# Designing a minibinder for a Brassicaceae helical repeat protein

The target is a Brassicaceae protein of the tetratricopeptide-like helical domain superfamily.

Target sequence: MDMSGEGAAVLQRLEDALAVAEAEYLVKEARDVRLIIAQIHILQKNIDEALKSYEQLTKEDPKDFRPYLCSETTSIFGMIVNHK

Starting binder sequence: MSFEEEILELFIEMANSDPEDAIDIMEEILKLLKENAKDDSELIKLIGVIMDQVFTYVIYQKLLSDPKYSTKSLVEVIKSQRKIIDKIEELLNN

Predicted structure:
């Protein structure tokens, strides 16, 4: 999957959505967007970026179970993409 | 169809539904997942792993398929997903 041009555009559009969520004080939604961006970095094989994001998200809210899962989460996307 | 495939298809349907319909689908998912989890901690882990990937997949496919999909529409999808997450958290705390 060639992600160089399309992937950058997807990430920029998510960054735009993050900025809107932050400006509207949608704190939980902004955090949800940051998790989505981290997962898309994994899809684009930007593993170092994804791990940095998960580390920061864990530090900001240690009770959130979702950011701990970077290394455990790759197989389900594989099943979704390859199923059809 | 394997159990994993059935769960993934239900989650995808849930993620593409409006929040009211998604709640009914989520209750079916929780019933199936409870049969395969040893305790509530394992159940929460299964839900978290699947939700992150499926919700991300839905947004990723929308953005790839529609270059003109607006930021406003994307924020509305994110709000809808947040409502589903909130309902799941309520169900898990009962």
């Amino acid at each position: 999957m060639d992600m160089s041009g399309e992937g950058a555009a997807v990430l920029q559009r998510l960054e735009d959505a993050l900025a809107v969520a932050e400006a509207e004080y949608l704190v939980k939604e902004a955090r949800d967007v940051r998790l989505i961006i981290a997962q898309i970095h994994i899809l684009q094989k930007n593993i170092d970026e994804a791990l940095k994001s998960y580390e920061q998200l864990t530090k900001e809210d240690p009770k959130d179970f979702r950011p701990y899962l970077c290394s455990e989460t790759t197989s389900i996307f594989g099943m979704i993409v390859n199923h059809k | 169809m394997s159990f994993e495939e059935e769960i993934l298809e239900l989650f995808i349907e849930m993620a593409n539904s409006d929040p009211e319909d998604a709640i009914d689908i989520m209750e079916e998912i929780l019933k199936l997942l409870k049969e395969n989890a040893k305790d509530d901690s394992e159940l929460i882990k299964l839900i978290g792993v699947i939700m992150d990937q499926v919700f991300t997949y839905v947004i990723y496919q929308k953005l790839l398929s529609d270059p003109k999909y607006s930021t406003k529409s994307l924020v509305e999808v994110i709000k809808s997903q947040r409502k589903i997450i909130d309902k799941i958290e309520e169900l898990l705390n009962n």

All structures and binding effects described here are computed, not measured.

## Trial 1: I44->R + V49->N

In the binder's third helix, I44 rests against the target's F65, and V49 against its L69. How does I44->R + V49->N change affinity for the target?

It probably leaves it about unchanged, so the starting design remains the parent sequence. N49 hydrogen-bonds to target T73, while R44 only grazes F65, and binder I50 and Y57 lose contact with target I76 and F77. The new polar bond may offset the lost hydrophobic packing.

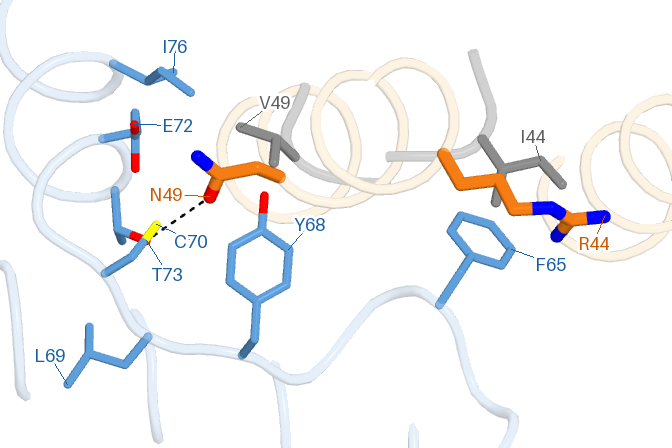
V49->N and I44->R near target F65, L69 and T73, with old side chains in gray, new ones in orange and target residues in blue. In every panel, a dashed line is a polar contact in that particular model; the text counts only contacts that most of the models share.

## Trial 2: L63->I + V75->Q

Binder L63 lies against target V10, R13 and L14, with a backbone hydrogen bond to R13. V75, in the fourth helix, meets target A17 and V20. Would L63->I + V75->Q hurt the binder's grip?

Yes, it is predicted to weaken binding greatly, and the pair is dropped. No reliable bound structure emerges. Isoleucine branches closer to the backbone and glutamine brings a polar group to a nonpolar patch, so either could spoil the fit.

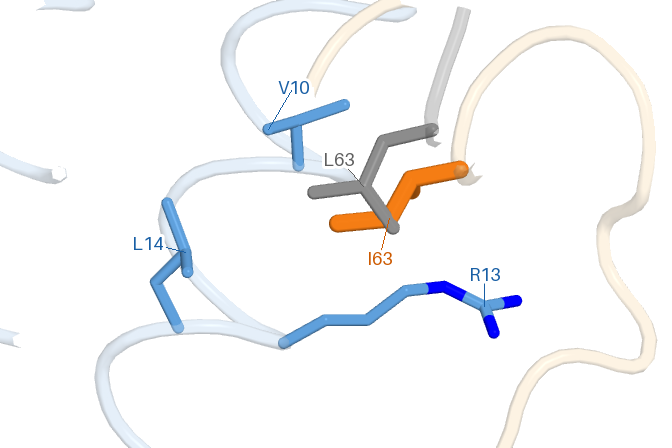
L63->I with target V10, R13 and L14.

## Trial 3: D52->S + Y60->E

In the third helix, binder D52 touches target R66, and Y60 spreads across target M3, V10, I40 and L43. Is the D52->S + Y60->E variant a poorer binder than the parent sequence?

No, it is predicted to be a better one, and it becomes the parent sequence. S52 brushes target L35, Q39 and R66, and E60 just reaches L43. Binder T56 gains a hydrogen bond to Q39, while I44 leaves F65. Smaller side chains may let the helix settle differently, though neither mutation can be credited alone.

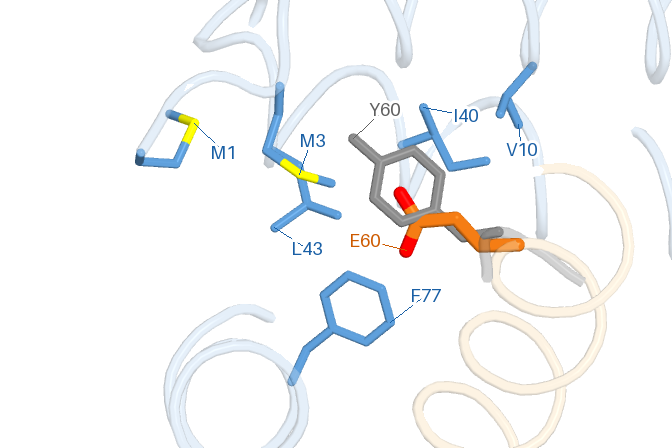
Y60->E with target M3, V10, I40 and L43.

## Trial 4: E42->K + T56->S

Binder E42 has no lasting contact with the target. T56, further along the same helix, touches target I36, Q39 and I40 and hydrogen-bonds to Q39. What does E42->K + T56->S do to affinity?

It probably raises it, and both mutations join the parent sequence. K42 lightly touches target E72, replacing a like charge with an opposite one, which may help. S56 stays against I36 and Q39. Binder F11 and I12 gain contact with target I80, and K45 with F65, although Q53 and I78 lose some contacts.

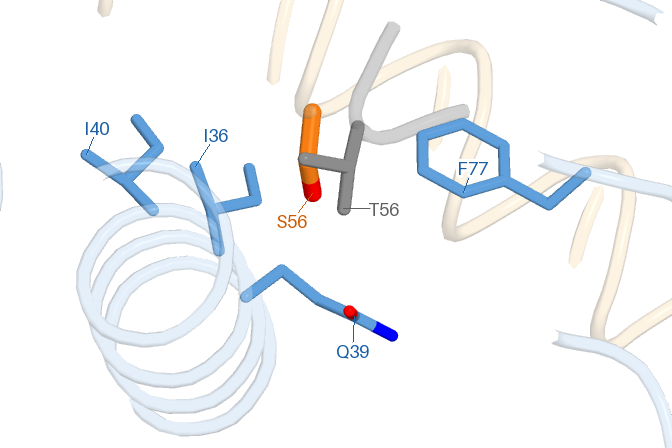
T56->S with target I36, Q39 and I40.

## Trial 5: L8->W + Q53->S

Binder L8, in the first helix, leans on target I80. Q53, in the third, hydrogen-bonds to target T73 and the backbone of C70, and lies against F77. Would L8->W + Q53->S loosen the binder's hold?

Yes, modelled binding is much weaker, and neither mutation is kept. W8 finds no stable contact, and S53 bonds to target Q39 instead. Binder F11 and I12 also leave I80. Serine is probably too short for glutamine's bonds, and tryptophan may be too bulky beside I80.

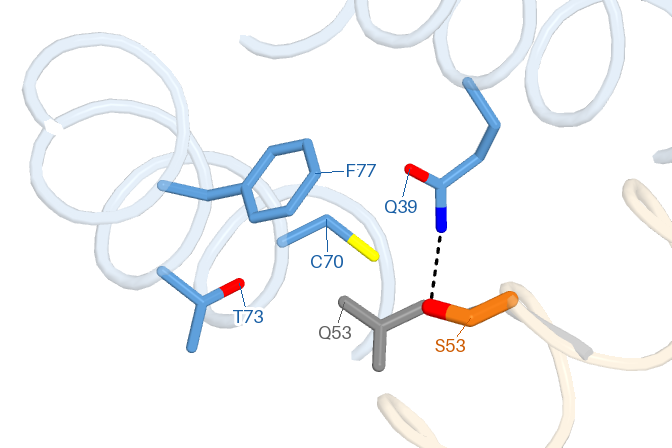
Q53->S with target Q39, C70, T73 and F77.

## Trial 6: K45->H + L46->F

In the third helix, binder K45 lies on target F65 and L69, while L46 skims target L69, E72 and T73. Does K45->H + L46->F make a poorer binder than the parent sequence?

Yes, a far poorer one by prediction, so it is set aside. H45 keeps the lysine's partners, but F46 makes no lasting contact. Binder F11 and I12 lose target I80, and V49 loses F65. Two rigid rings may shift how the binder sits.

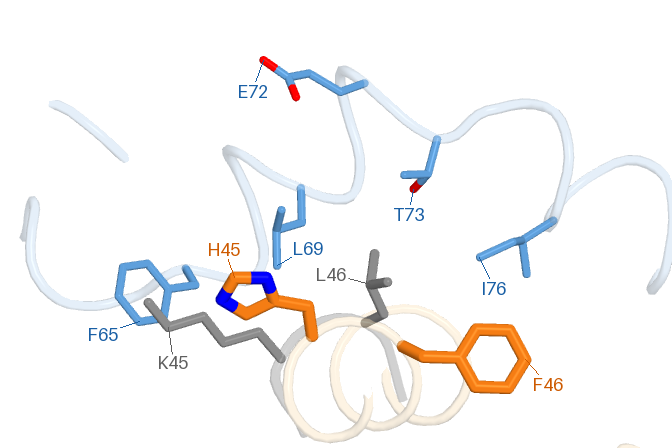
K45->H and L46->F with target F65, L69, E72 and T73.

## Trial 7: G48->T + K68->D + I85->L

Binder G48, in the third helix, hardly reaches target F65. K68, in the following loop, has no regular partner, and I85, in the fourth helix, touches target R66. How does G48->T + K68->D + I85->L affect affinity?

It probably raises it, and all three mutations enter the parent sequence. T48 now sits against F65, D68 grazes target R13, and L85 lightly touches target D32 and R66. Binder D86 gains a salt bridge to target K28. Filling the space by F65 and placing an acid near R13 are both plausible contributors.

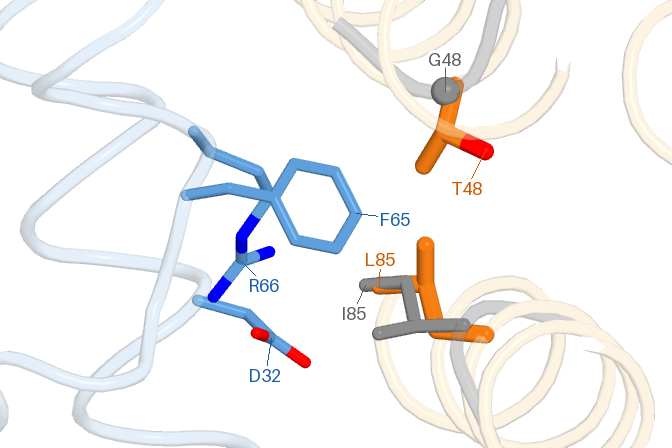
I85->L and G48->T with target D32, F65 and R66.

## Trial 8: K42->D + Q53->L + P67->H

In the new parent sequence, K42 forms a salt bridge with target E72. Q53 bonds to target C70 and T73 beside F77, and loop residue P67 brushes target R13. Would K42->D + Q53->L + P67->H hurt the binder's grip?

Yes, it is expected to weaken binding sharply, and the variant is dropped. D42 loses E72, which should repel it. L53 still touches F77, but its side chain cannot hydrogen-bond, and H67 only skims target E6 and R13. The lost polar links are a likely cause, though replacing proline may also disturb the loop.

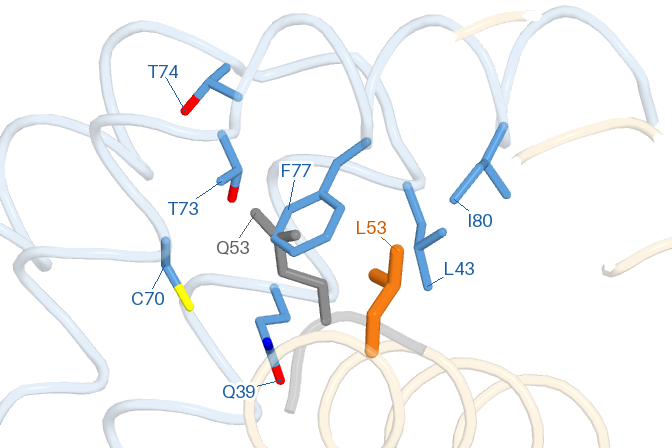
Q53->L with target C70, T73 and F77.

## Trial 9: I12->L + I59->V + E60->D

Binder I12, in the first helix, touches target I80 and H83. In the third, I59 meets target L14, and E60 now lies against target I40 and L43. Is the I12->L + I59->V + E60->D variant a poorer binder?

No, it is predicted to be about equivalent, and the parent sequence stands. L12 and D60 keep the same partners, while V59 only grazes target L14 and I36. Binder S52 loses a hydrogen bond that it makes to target Q39 in the parent sequence. These conservative swaps seem to preserve enough of the fit.

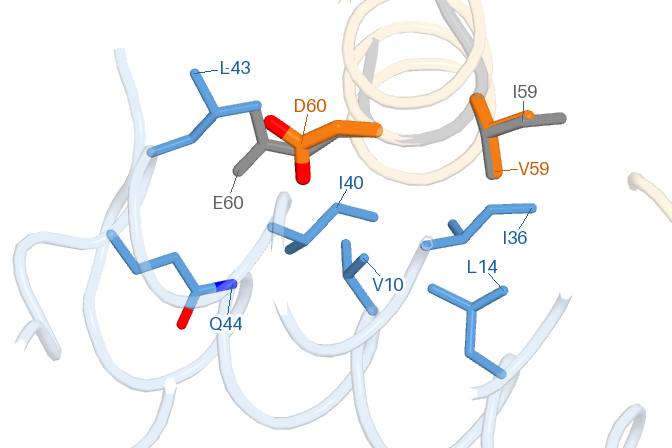
E60->D and I59->V with target L14, I36, I40 and L43.

## Trial 10: F11->V + V75->I + I78->Y

Binder F11 rests on target I80. In the fourth helix, V75 meets target A17 and V20, and I78 meets V33 and I36. How does F11->V + V75->I + I78->Y change affinity?

It probably lowers it a great deal, so none is kept. V11 loses its contact, and binder L8 and I12 also leave I80. I75 moves to target E29, and Y78 retains only I36. The larger residues may displace the fourth helix, while valine may be too short to reach I80.

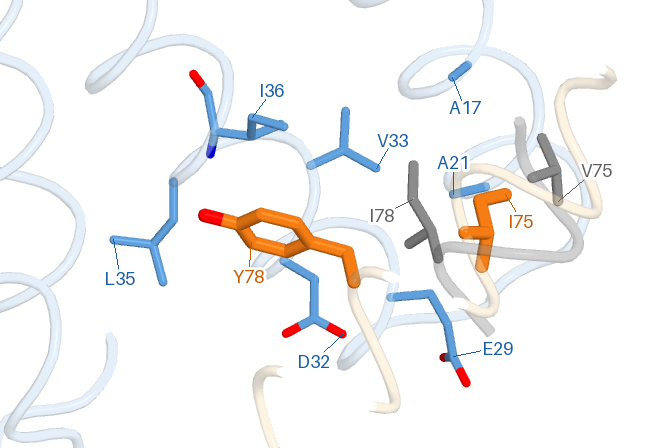
I78->Y and V75->I with target A17, E29, V33 and I36.

## Trial 11: I78->E + L92->K

Binder I78 lies against target V33 and I36, and L92, near the end of the same helix, against target F65. Would I78->E + L92->K weaken the binder's hold?

Yes, predicted binding falls steeply, and the pair is discarded. The variant has no dependable bound arrangement. Both mutations put a charge where a hydrophobic side chain met a nonpolar surface, and burying such charges is likely to be costly.

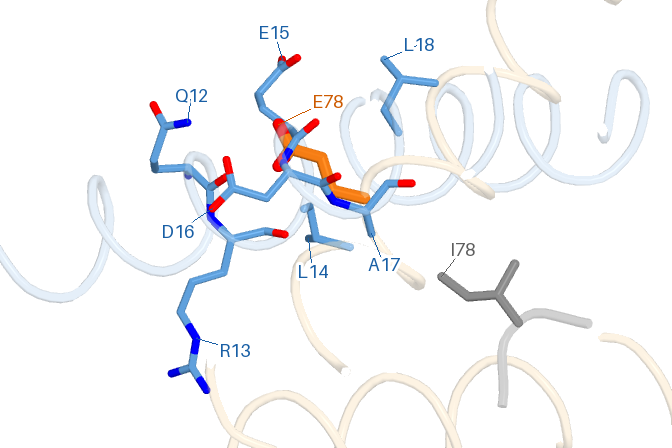
I78->E, with the variant laid onto the parent sequence's pose and target residues Q12 through L18 drawn.

## Trial 12: I12->E + S56->T + Y57->K

Binder I12 touches target I80 and H83. S56 sits by target I36 and hydrogen-bonds to Q39, while Y57 covers target L43, F77 and V81. Does I12->E + S56->T + Y57->K give a poorer binder than the parent sequence?

Yes, it is computed to be poorer and is not carried forward. T56 keeps the bond to Q39, but E12 has no stable partner and K57 scarcely reaches L43. Binder L8 and F11 lose I80, and the K42 salt bridge disappears. Charged residues probably suit this hydrophobic patch badly.

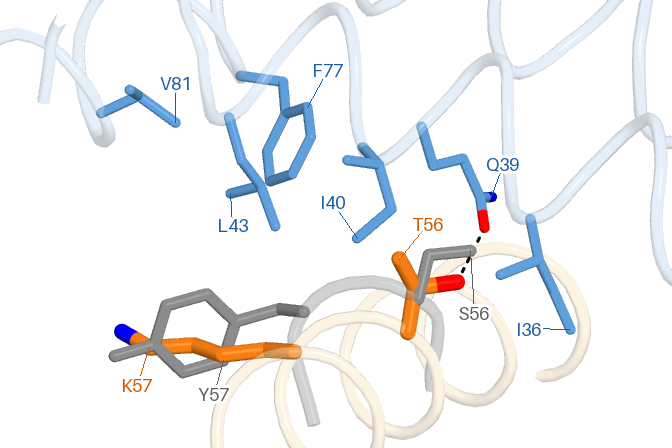
S56->T and Y57->K with target I36, Q39, L43, F77 and V81.

## Trial 13: T48->L + P67->A

Binder T48 sits against target F65, and P67 grazes target R13 from the loop. What does T48->L + P67->A do to affinity?

It probably lowers it greatly, and the parent sequence is retained. L48 and A67 keep the same partners, although the binder's K42 salt bridge to E72 and S52 hydrogen bond to Q39 are lost. The local contacts do not explain so large a drop. Leucine's bulk or a looser loop could be responsible.

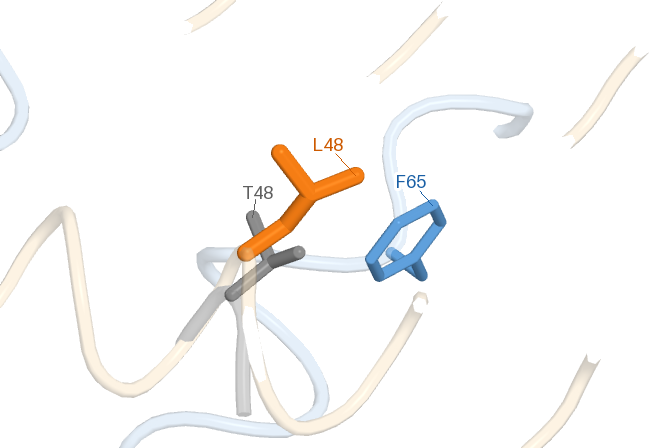
T48->L with target F65.

## Trial 14: L64->I + Y69->E

Binder L64, late in the third helix, touches target E6 and V10. Loop residue Y69 makes a backbone hydrogen bond to target R13. Would L64->I + Y69->E hurt the binder's grip?

No, predicted binding holds roughly steady, and the parent sequence stays as it is. I64 touches its partners more lightly, E69 keeps the bond to R13, and binder T71 gains target V20. A bond made through the backbone can plausibly survive this change of side chain.

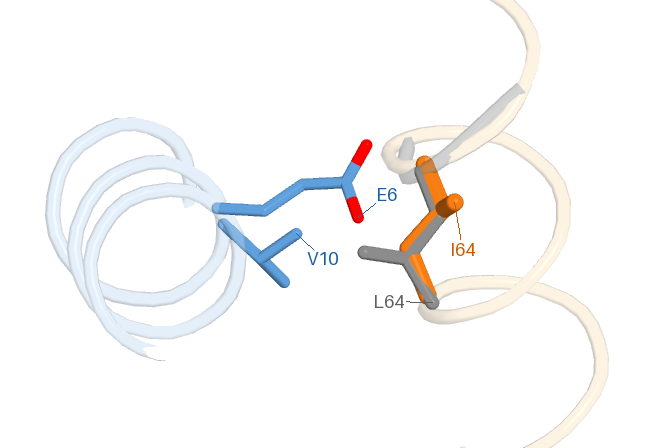
L64->I with target E6 and V10.

## Trial 15: E60->Y + L64->K

Binder E60 lies against target I40 and L43, and L64, a turn further on, against target E6 and V10. Is the E60->Y + L64->K variant a poorer binder?

No, it is modelled as about equivalent and is not adopted. The restored Y60 adds target V10 and Q44, while K64 keeps only E6. The changes may cancel, or these positions may simply be tolerant. Either way, the result cautions against crediting the gain in trial 3 to tyrosine's removal alone.

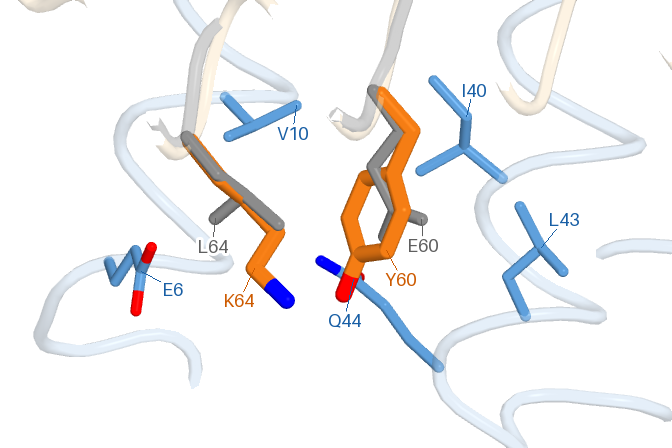
E60->Y and L64->K with target E6, V10, I40, L43 and Q44.

## Trial 16: Q53->L + L64->A + L92->F

Binder Q53 bonds to target C70 and T73 and touches F77. L64 meets target E6 and V10, and L92 meets F65. How does Q53->L + L64->A + L92->F change affinity?

It probably lowers it, so the variant is dropped. L53 now lies against target Q39, A64 hardly reaches its partners, and F92 stays on F65. Every variant lacking Q53 has fared worse, which suggests that its hydrogen bonds matter, although it is never mutated alone.

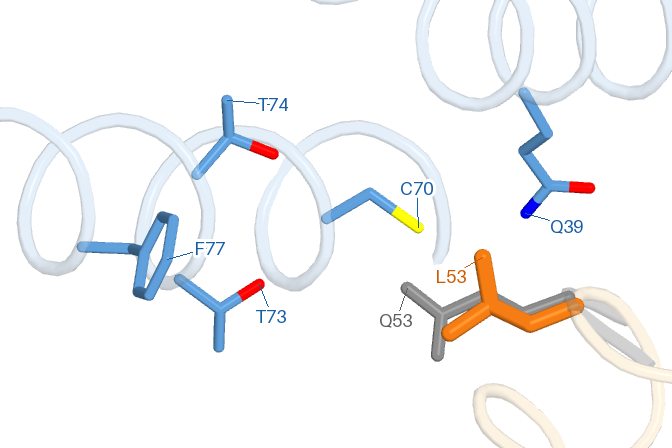
Q53->L with target Q39, C70, T73 and F77.

## Trial 17: F11->L + E60->I

Binder F11 rests on target I80, and E60 on target I40 and L43. Would F11->L + E60->I loosen the binder's hold?

Yes, it is expected to weaken binding, and neither mutation is kept. L11 still touches I80, but I60 retains only I40. Hydrophobic contacts appear elsewhere, such as binder A15 with target V81, while S52 loses its bond to Q39 and Q53 its bond to C70. The added packing apparently fails to make up for the losses.

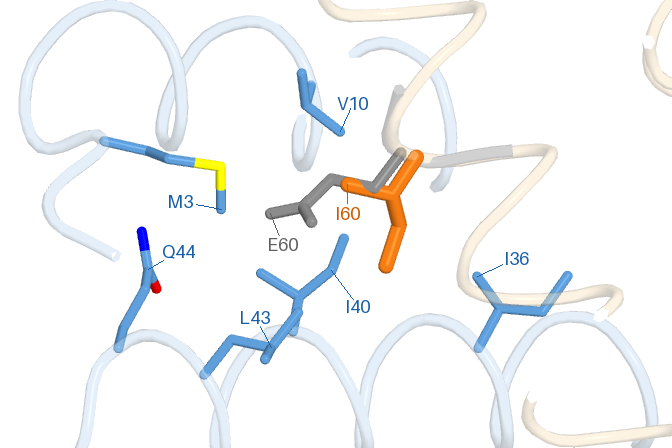
E60->I with target I40 and L43.

## Trial 18: V49->S + Y69->D + R82->Y

Binder V49 nestles among target F65, R66, L69, C70 and T73, and Y69 bonds to R13 through its backbone. R82, in the fourth helix, forms a salt bridge with target D32 and touches K28 and E29, with the like charges of K28 and R66 close by. Is the V49->S + Y69->D + R82->Y variant a poorer binder?

Yes, it is predicted to be far poorer and is set aside. No trustworthy complex emerges. Earlier variants tolerated asparagine at 49 and glutamate at 69, so losing the R82 salt bridge is a reasonable suspect, though serine may also underfill the site at 49.

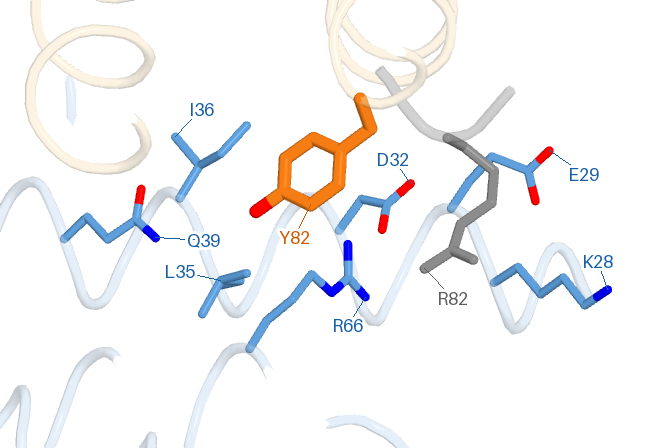
R82->Y with target K28, E29, D32 and R66.

## Trial 19: T48->Y + L85->F + E89->S

Binder T48 touches target F65. In the fourth helix, L85 skims target D32 and R66, and E89 skims K28. How does T48->Y + L85->F + E89->S affect affinity?

It probably lowers it, and the parent sequence stands. Y48 lies against F65 and R66, F85 also meets R66, and S89 has no lasting contact. The binder's salt bridges from K42 to E72 and from D86 to K28 both vanish. Two rings beside R66 may crowd the interface enough to separate these pairs.

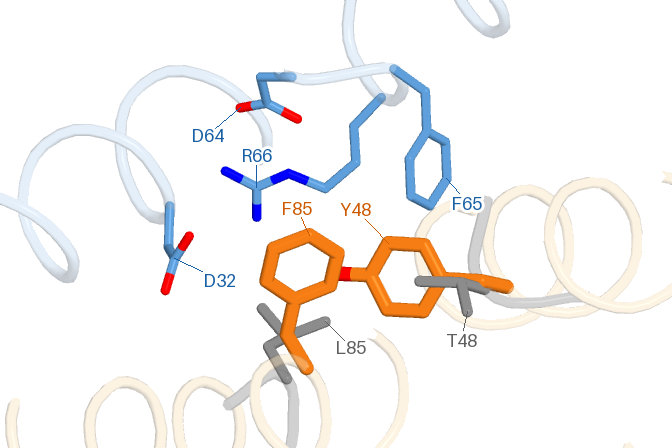
T48->Y and L85->F with target D32, F65 and R66.

## The final design

The best design is the one from trial 7, carrying E42->K + G48->T + D52->S + T56->S + Y60->E + K68->D + I85->L. It is predicted to bind far better than the starting design, with a confidently modelled interface.

Final binder sequence: MSFEEEILELFIEMANSDPEDAIDIMEEILKLLKENAKDDSKLIKLITVIMSQVFSYVIEQKLLSDPDYSTKSLVEVIKSQRKILDKIEELLNN

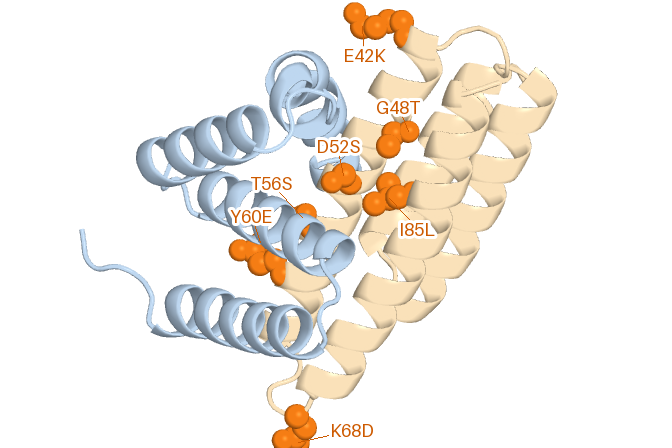
The whole final complex, with the target in pale blue, the binder in pale orange and side chains that differ from the start as orange spheres.

## What does this target want from a binder?

Because mutations come in groups, preferences at single positions are inferences. The predictions favor hydrophobic cover for the target's nonpolar patches. Binder L8, F11 and I12 gather around target I80, and Y57 spans L43, F77 and V81. L63 covers V10 and L14, V75 and I78 fit against A17, V20, V33 and I36, and T48, V49 and L92 meet F65.

They also favor well-placed polar links. These include binder Q53 bonding to target C70 and T73, small serines at 52 and 56 beside Q39, and backbone bonds from the loop to R13. Binder K42, R82 and D86 supply opposite charges to target E72, D32 and K28.

Binder positions 60 and 64 appear more tolerant, though within limits. The predictions argue against charges at 12, 57, 78 and 92, larger side chains at 48, 75 and 78, and replacing F11, Q53 or P67. Extra hydrophobic contact is not favored when it comes at the cost of the hydrogen bonds and salt bridges.